Student: The target is bacterial large ribosomal subunit protein uL24: MAKIRKNDTVIVLSGKDKGKTGKVLTVLPRKNRAIVEGVNFVKKHQRRSRDDQKGGIVQKEATIHISDLAVFCKGCNRPTKVGFNVLTDGTKTRFCKRCNEIF

The starting nanobody is: EVQLLESGGGEVQPGGSLRLSCAASGFTISDYIMSWYRQAPGKQREWVSTILVGGTTNYAESVKGRFTISRDNAKNTLYLQMSSLRAEDTAVYYCARYDVIKLADDWKVTDVWGQGTLVTVKP

Predicted structure:
């Protein structure tokens, strides 16, 4: 069961974006990376079509390693450790270890 | 040295308003998650409001619609505008900064707290 899922709010732990929060747009579980809204913008050299002076630098979110992210609990309004629980019907849930709110 | 200094507390009548300030030094307040907490006599400290690095604000249900958190980055100061005050809002109000520190294969939160400012809403 993954700690970080699509639509989680997360906080960045290091690098140029440390302290920023954002919504997880995509998780790449095999690579242990995610794309987070508004985080890890990179400049991409957009290929010039017919005029090499016209291209440009565009910014888009690149992937970020999940070791650089922590889940942000909306119930505690702070970063939190994620716990895992199995309910009586076998359903697995993630919860905030600080306040026990289910994600 | 990281420090937080609250001010603006005092006595107010029910229905009144106050603006609390939290002057920050030793760091840039817009780079951190900033929060207000309060502690009434004989009670545990409770969360009131948070402003995220990106500017998103969140409120405890008990204060939603009455309190507004904001910051002035030029003055490096956090604010709590309180209105429609009630007796149950009587408490010492604290501002807090959270810093998240990456460890080798984990992370932790360190908190910095101010000394608090007393708000008294007369019965």
């Amino acid at each position: 069961m993954a700690k970080i899922r699509k639509n989680d709010t997360v906080i960045v732990l290091s690098g140029k974006d440390k302290g920023k929060t954002g919504k997880v747009l995509t998780v790449l579980p095999r690579k242990n990376r995610a794309i987070v809204e508004g985080v890890n913008f990179v400049k991409k050299h957009q290929r010039r079509s017919r005029d090499d002076q016209k291209g440009g630098i565009v910014q888009k979110e690149a992937t970020i390693h999940i070791s650089d992210l922590a889940v942000f609990c909306k119930g505690c309004n702070r970063p939190t450790k994620v716990g895992f629980n199995v309910l009586t019907d076998g359903t697995k849930t993630r919860f905030c270890k600080r306040c026990n709110e289910i994600f | 040295e990281v420090q937080l200094l609250e001010s603006g507390g005092g006595e107010v009548q029910p229905g009144g308003s106050l603006r609390l300030s939290c002057a920050a030094s030793g760091f840039t307040i817009s780079d951190y998650i900033m929060s207000w907490y309060r502690q009434a006599p004989g009670k545990q400290r409770e969360w009131v409001s948070t402003i995220l690095v990106g500017g998103t604000t969140n409120y405890a249900e008990s204060v939603k619609g009455r309190f507004t958190i904001s910051r002035d980055n030029a003055k490096n100061t956090l604010y709590l505008q309180m209105s429609s005050l009630r007796a149950e809002d009587t408490a010492v109000y604290y501002c807090a900064r959270y810093d998240v520190i990456k460890l080798a294969d984990d992370w932790k939160v360190t908190d910095v707290w101010g000394q608090g400012t007393l708000v008294t809403v007369k019965p």

Tutor: All the structures and effects we discuss are computed predictions, plausible but not confirmed by measurement.

Student: Numbering each chain sequentially, what does Asp99→Asn in the nanobody's CDR3 do?

Tutor: Predicted binding is far weaker. Asp99 forms a salt bridge with target Lys18, and the mutant cannot be placed reliably on the target. Asparagine is similar in size but neutral, so the charge probably matters.

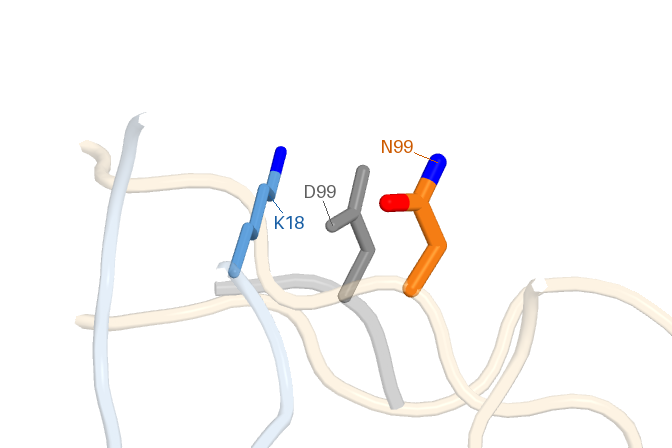
Asp99→Asn is shown with the old side chain in gray, the new one in orange and target Lys18 in blue. Each close-up shows one of several predicted models, with close polar atoms joined by dashes; only those that persist from model to model count as bonds in the text.

Student: What about Asp106→Tyr, in the same loop?

Tutor: It is computed to be highly unfavorable. Asp106 pairs with target Lys81, a salt bridge that a bulky, neutral tyrosine cannot make. No dependable bound structure emerges, so we keep aspartate.

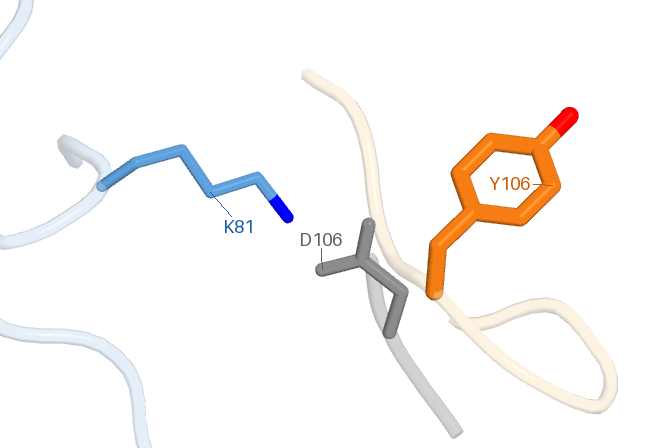
Asp106→Tyr is shown beside target Lys81.

Student: And Val109→Tyr, further along CDR3?

Tutor: Predicted binding is essentially unchanged. Valine rests on target Pro79, whereas tyrosine lies against target Arg78 and hydrogen-bonds to it. Binder Tyr37 also gains a hydrogen bond to that arginine. The exchange brings no clear benefit, and valine stays.

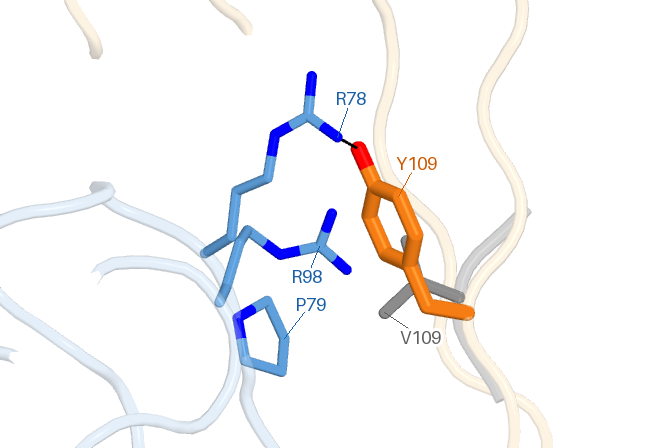
Val109→Tyr appears with target Arg78, Pro79 and Arg98.

Student: How does the CDR3 mutation Tyr98→Leu fare?

Tutor: Predicted binding is far stronger, and this mutant becomes the parent for subsequent mutations. Tyrosine contacts target Arg78, while leucine reaches Pro79 as well. Its branched, nonpolar side chain may fit better against the proline ring and the arginine's hydrocarbon stem. The gain comes even though binder Leu52 loosens its contact with target Phe72.

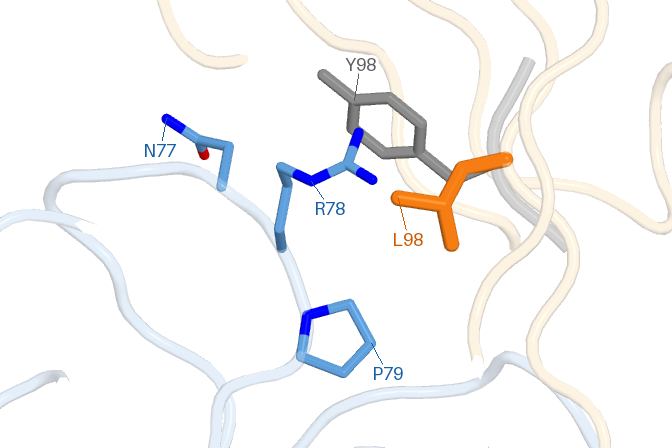
Tyr98→Leu is drawn with target Asn77, Arg78 and Pro79.

Student: What happens with Leu98→Lys?

Tutor: That is computed to be very unfavorable, so leucine remains. The mutant has no reliable placement to inspect, but a positive charge plausibly suits neither the like-charged Arg78 nor the nonpolar Pro79 that leucine touches on the target.

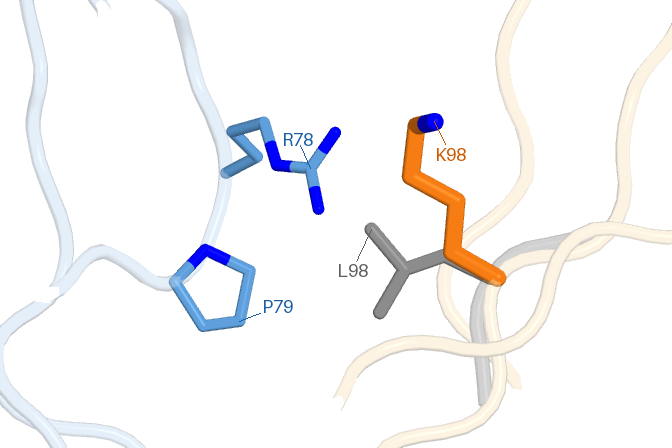
Leu98→Lys is shown near target Arg78 and Pro79.

Student: And Trp107→Phe in CDR3?

Tutor: Predicted binding is weaker. Either ring contacts target Leu13, Ala70, Pro79, Thr80 and Lys81, but the mutant lacks the backbone hydrogen bond to Lys81. Binder Asp99 also loses its salt bridge to target Lys18, and binder Val100 leaves target Pro79. The larger tryptophan, which we keep, may help position the whole loop.

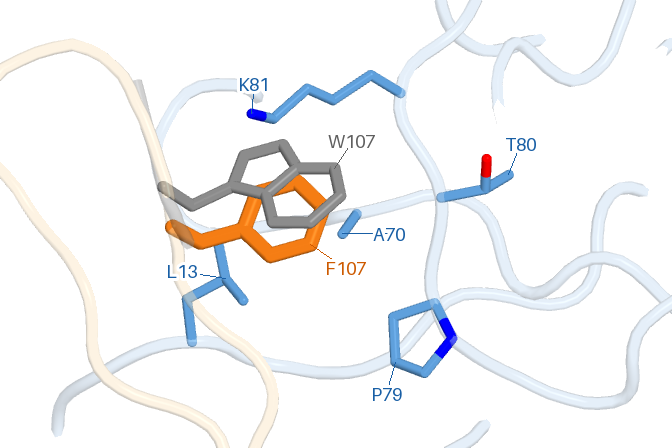
Trp107→Phe appears among target Leu13, Ala70, Pro79, Thr80 and Lys81.

Student: What does Val53→Ile do in CDR2?

Tutor: It is computed to be about neutral and is not carried forward. Both side chains sit against target Gly19, and the extra carbon finds no new partner.

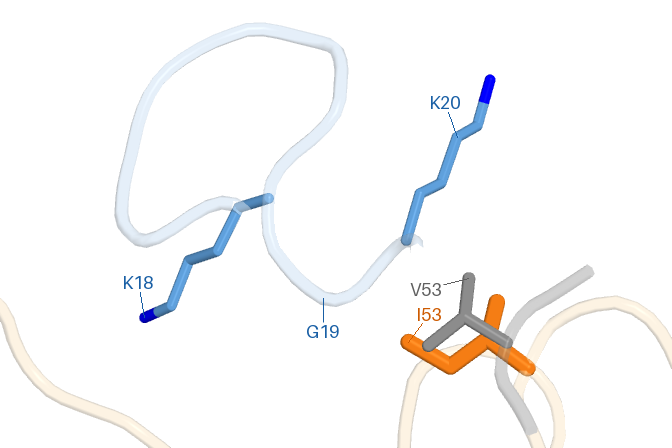
Val53→Ile is drawn beside target Lys18, Gly19 and Lys20.

Student: How about Asn58→Phe, also in CDR2?

Tutor: Predicted binding is weaker than the parent's. Asparagine hydrogen-bonds to target Asn77, while phenylalanine only grazes that residue and Phe72. Binder Leu52 regains contact with target Phe72, but binder Lys102 loses target Ser67. Trading a polar bond for a loosely seated ring seems a poor exchange.

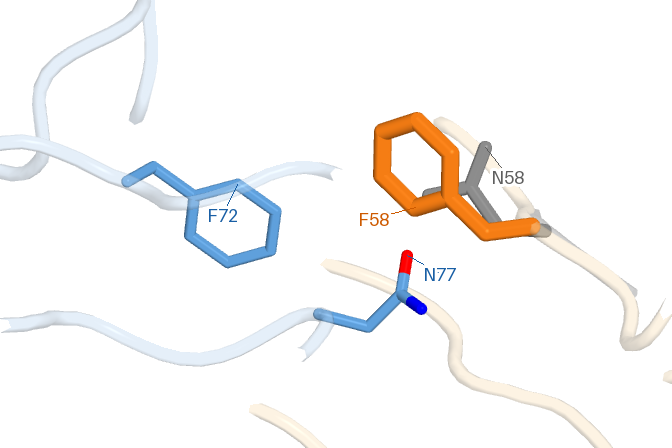
Asn58→Phe is shown with target Phe72 and Asn77.

Student: And Leu52→His in that loop?

Tutor: The mutation is computed to be favorable, giving a new parent. Leucine hardly reaches target Thr21 and Phe72. Histidine settles against both and hydrogen-bonds to Thr21, so its flat shape, its polarity or both could be helping. Meanwhile, binder Val53 gains contact with target Lys20, and binder Lys102 leaves target Ser67.

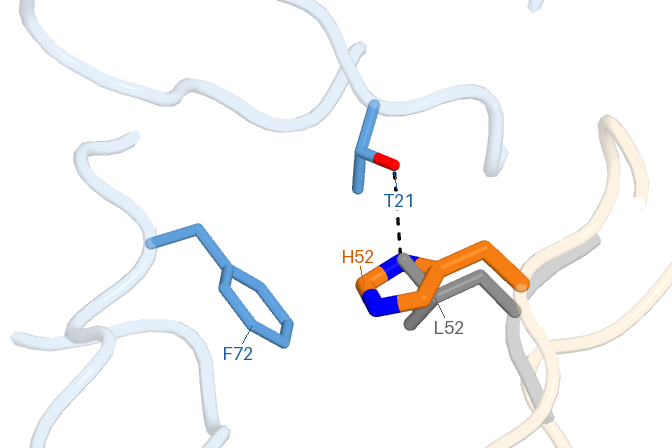
Leu52→His appears beside target Thr21 and Phe72.

Student: Back in CDR3, what comes of Lys102→Tyr?

Tutor: Predicted binding is weaker, so lysine stays. It touches target Leu13 and forms a salt bridge with Asp68. Tyrosine keeps Leu13, adds Ser14 and hydrogen-bonds to the target backbone at Ser67, but these apparently cannot replace the charge pair. Binder Val100 also loses target Ile11 and Pro79, which may contribute.

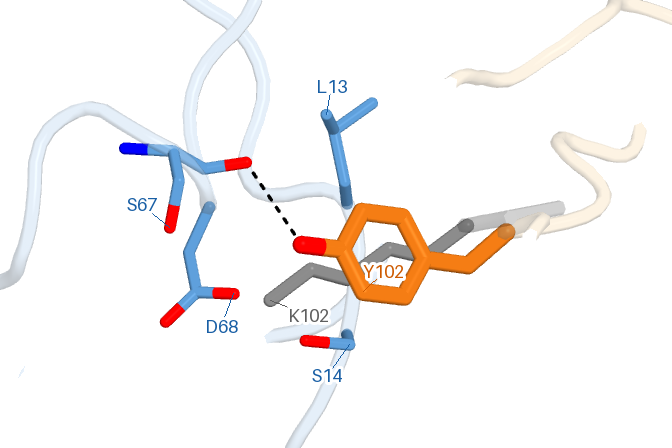
Lys102→Tyr is drawn with target Leu13, Ser14, Ser67 and Asp68.

Student: What does Val53→Ile do now that the parent has His52?

Tutor: Predicted binding is again about the same, and valine is retained. Either residue lies against target Gly19 and Lys20. In CDR1, Ile33 loses contact with target Phe72 at no evident cost.

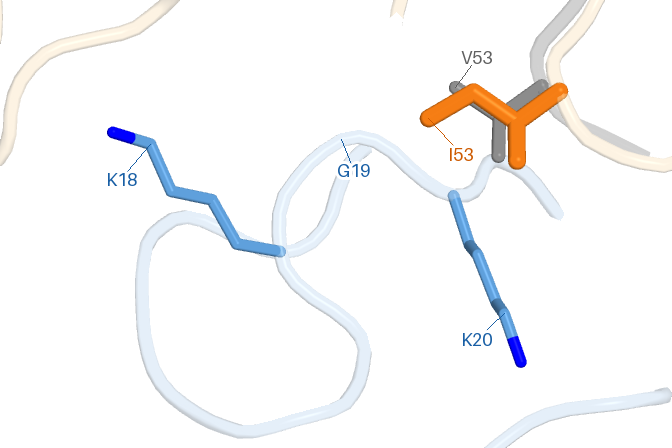
Val53→Ile is shown near target Lys18, Gly19 and Lys20.

Student: And Asp111→Pro, toward the end of CDR3?

Tutor: It is computed to be strongly unfavorable and is dropped. Asp111 makes a salt bridge with target Arg78, and the mutant's binding arrangement is uncertain. Proline both removes the charge and restricts the backbone, and either could be responsible.

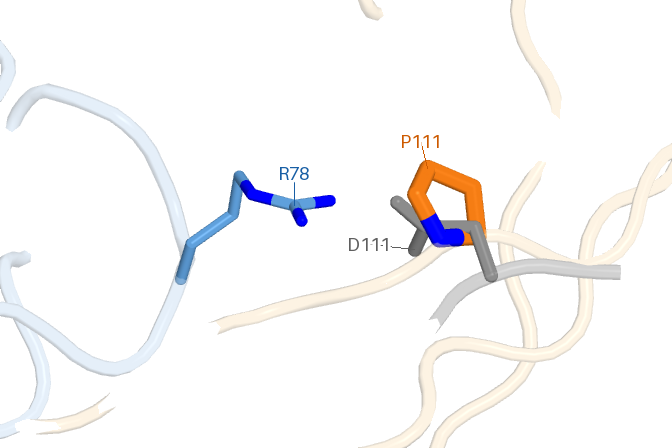
The Asp111→Pro mutant is laid onto the parent's pose, beside target Arg78.

Student: How does Leu98→Phe compare with the parent?

Tutor: Its predicted binding is weaker, so we keep leucine. Phenylalanine holds on to target Arg78 but misses Pro79, as the original tyrosine does. That supports the idea that this spot suits a branched aliphatic side chain better than an aromatic ring.

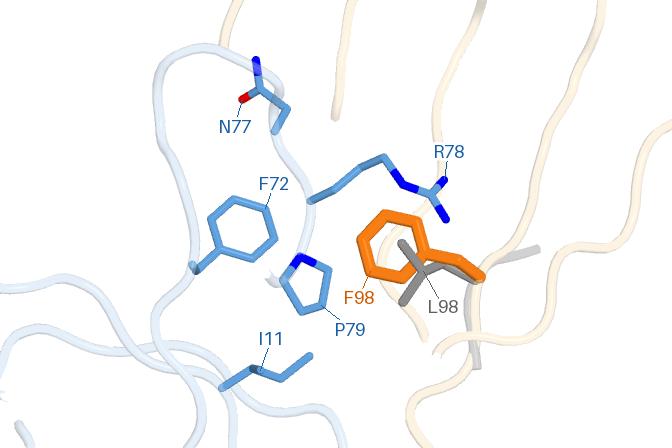
Leu98→Phe appears with target Ile11, Phe72, Asn77, Arg78 and Pro79.

Student: What about His52→Phe?

Tutor: Predicted binding is stronger, and this mutant becomes the parent. Phenylalanine gives up the hydrogen bond to target Thr21, still contacts Thr21 and Phe72, and extends to Ile11. Nonpolar ring packing therefore seems more valuable here than that bond. Binder Ile33 shifts from target Phe72 to Ile11 and Gly19, and binder Val53 gains target Lys18. In CDR3, Val100 loses target Pro79 and Lys102 loses target Leu13.

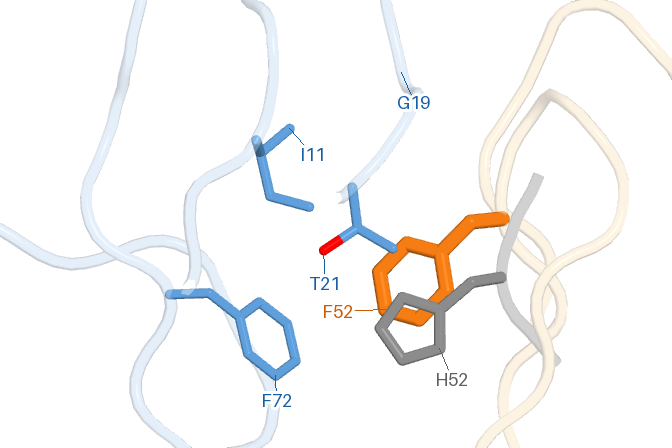
His52→Phe is drawn among target Ile11, Gly19, Thr21 and Phe72.

Student: And Gly54→Tyr, nearby in CDR2?

Tutor: That is computed to be very unfavorable, so glycine remains. Tyrosine leans on target Lys20, which glycine only brushes. Binder Thr50 gains a hydrogen bond to target Asn77, and binder Val100 regains target Pro79. However, binder Ile33 and Phe52 both lose target Ile11, and Ile33 also leaves target Gly19. Added bulk or lost backbone freedom may unseat this nonpolar cluster.

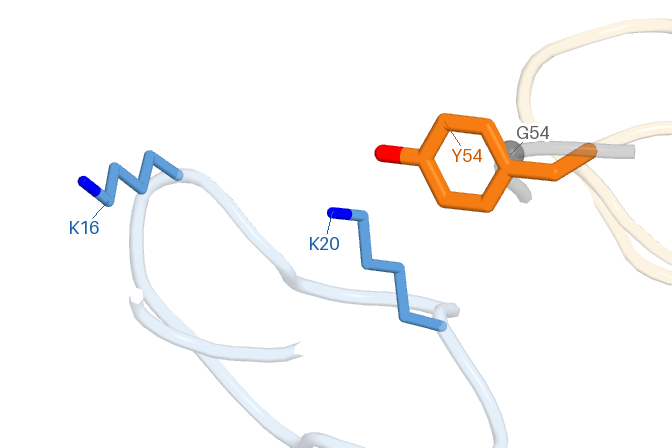
Gly54→Tyr is shown with target Lys16 and Lys20.

Student: What is the effect of Val53→His?

Tutor: Predicted binding is much weaker. Valine lies along target Lys18, Gly19 and Lys20, with a backbone-to-backbone hydrogen bond to Gly19. Histidine instead contacts Lys20 and Thr21, bonding to the Thr21 backbone. Binder Ile33 and Phe52 lose the same contacts as in the previous mutant, suggesting a similar disturbance. New hydrogen bonds from binder Tyr37 to target Arg78 and binder Asn58 to target Asn77 do not appear to compensate.

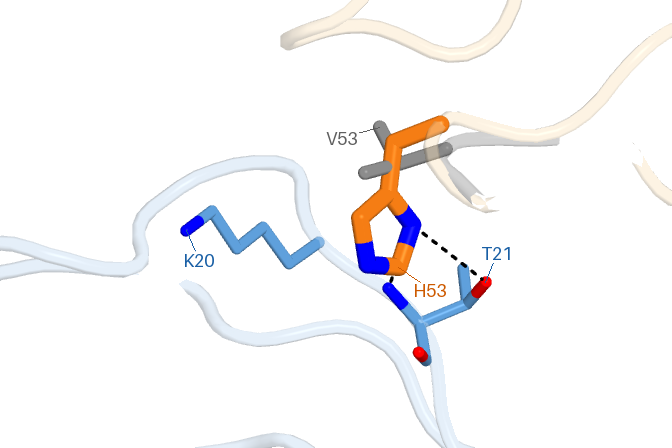
Val53→His appears beside target Thr21 and Lys20, with the parent laid onto the mutant's pose.

Student: Which design comes out best overall?

Tutor: The one carrying Leu52→Phe/Tyr98→Leu. Its predicted binding is far stronger than the starting nanobody's, and its interface is modelled with confidence. Its sequence is: EVQLLESGGGEVQPGGSLRLSCAASGFTISDYIMSWYRQAPGKQREWVSTIFVGGTTNYAESVKGRFTISRDNAKNTLYLQMSSLRAEDTAVYYCARLDVIKLADDWKVTDVWGQGTLVTVKP

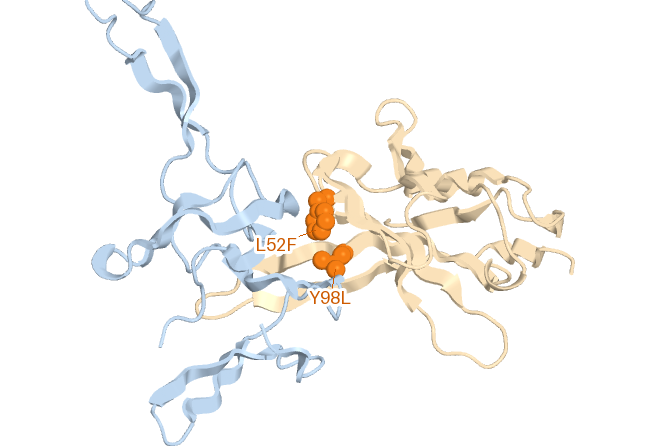
The whole final complex shows the target in pale blue and the binder in pale orange, with the Leu52→Phe/Tyr98→Leu side chains as orange spheres.

Student: So what does this target want from a binder?

Tutor: The predictions favor complementary charges in CDR3: Asp99, Asp106 and Asp111 facing target Lys18, Lys81 and Arg78, and Lys102 facing target Asp68. They also favor well-fitted nonpolar side chains. These are leucine at 98 against target Arg78 and Pro79, tryptophan at 107 across the target patch around Leu13 and Pro79, and phenylalanine at 52 against target Ile11, Thr21 and Phe72. Elsewhere in CDR2, they support asparagine at 58, glycine at 54 and valine at 53, where isoleucine does about as well in earlier parents.

They argue against removing those charges, shrinking Trp107, putting lysine or an aromatic ring at 98, or introducing His53, Tyr54 or Phe58. Extra hydrogen bonds do not rescue predicted binding when existing charge pairs or nonpolar contacts are lost.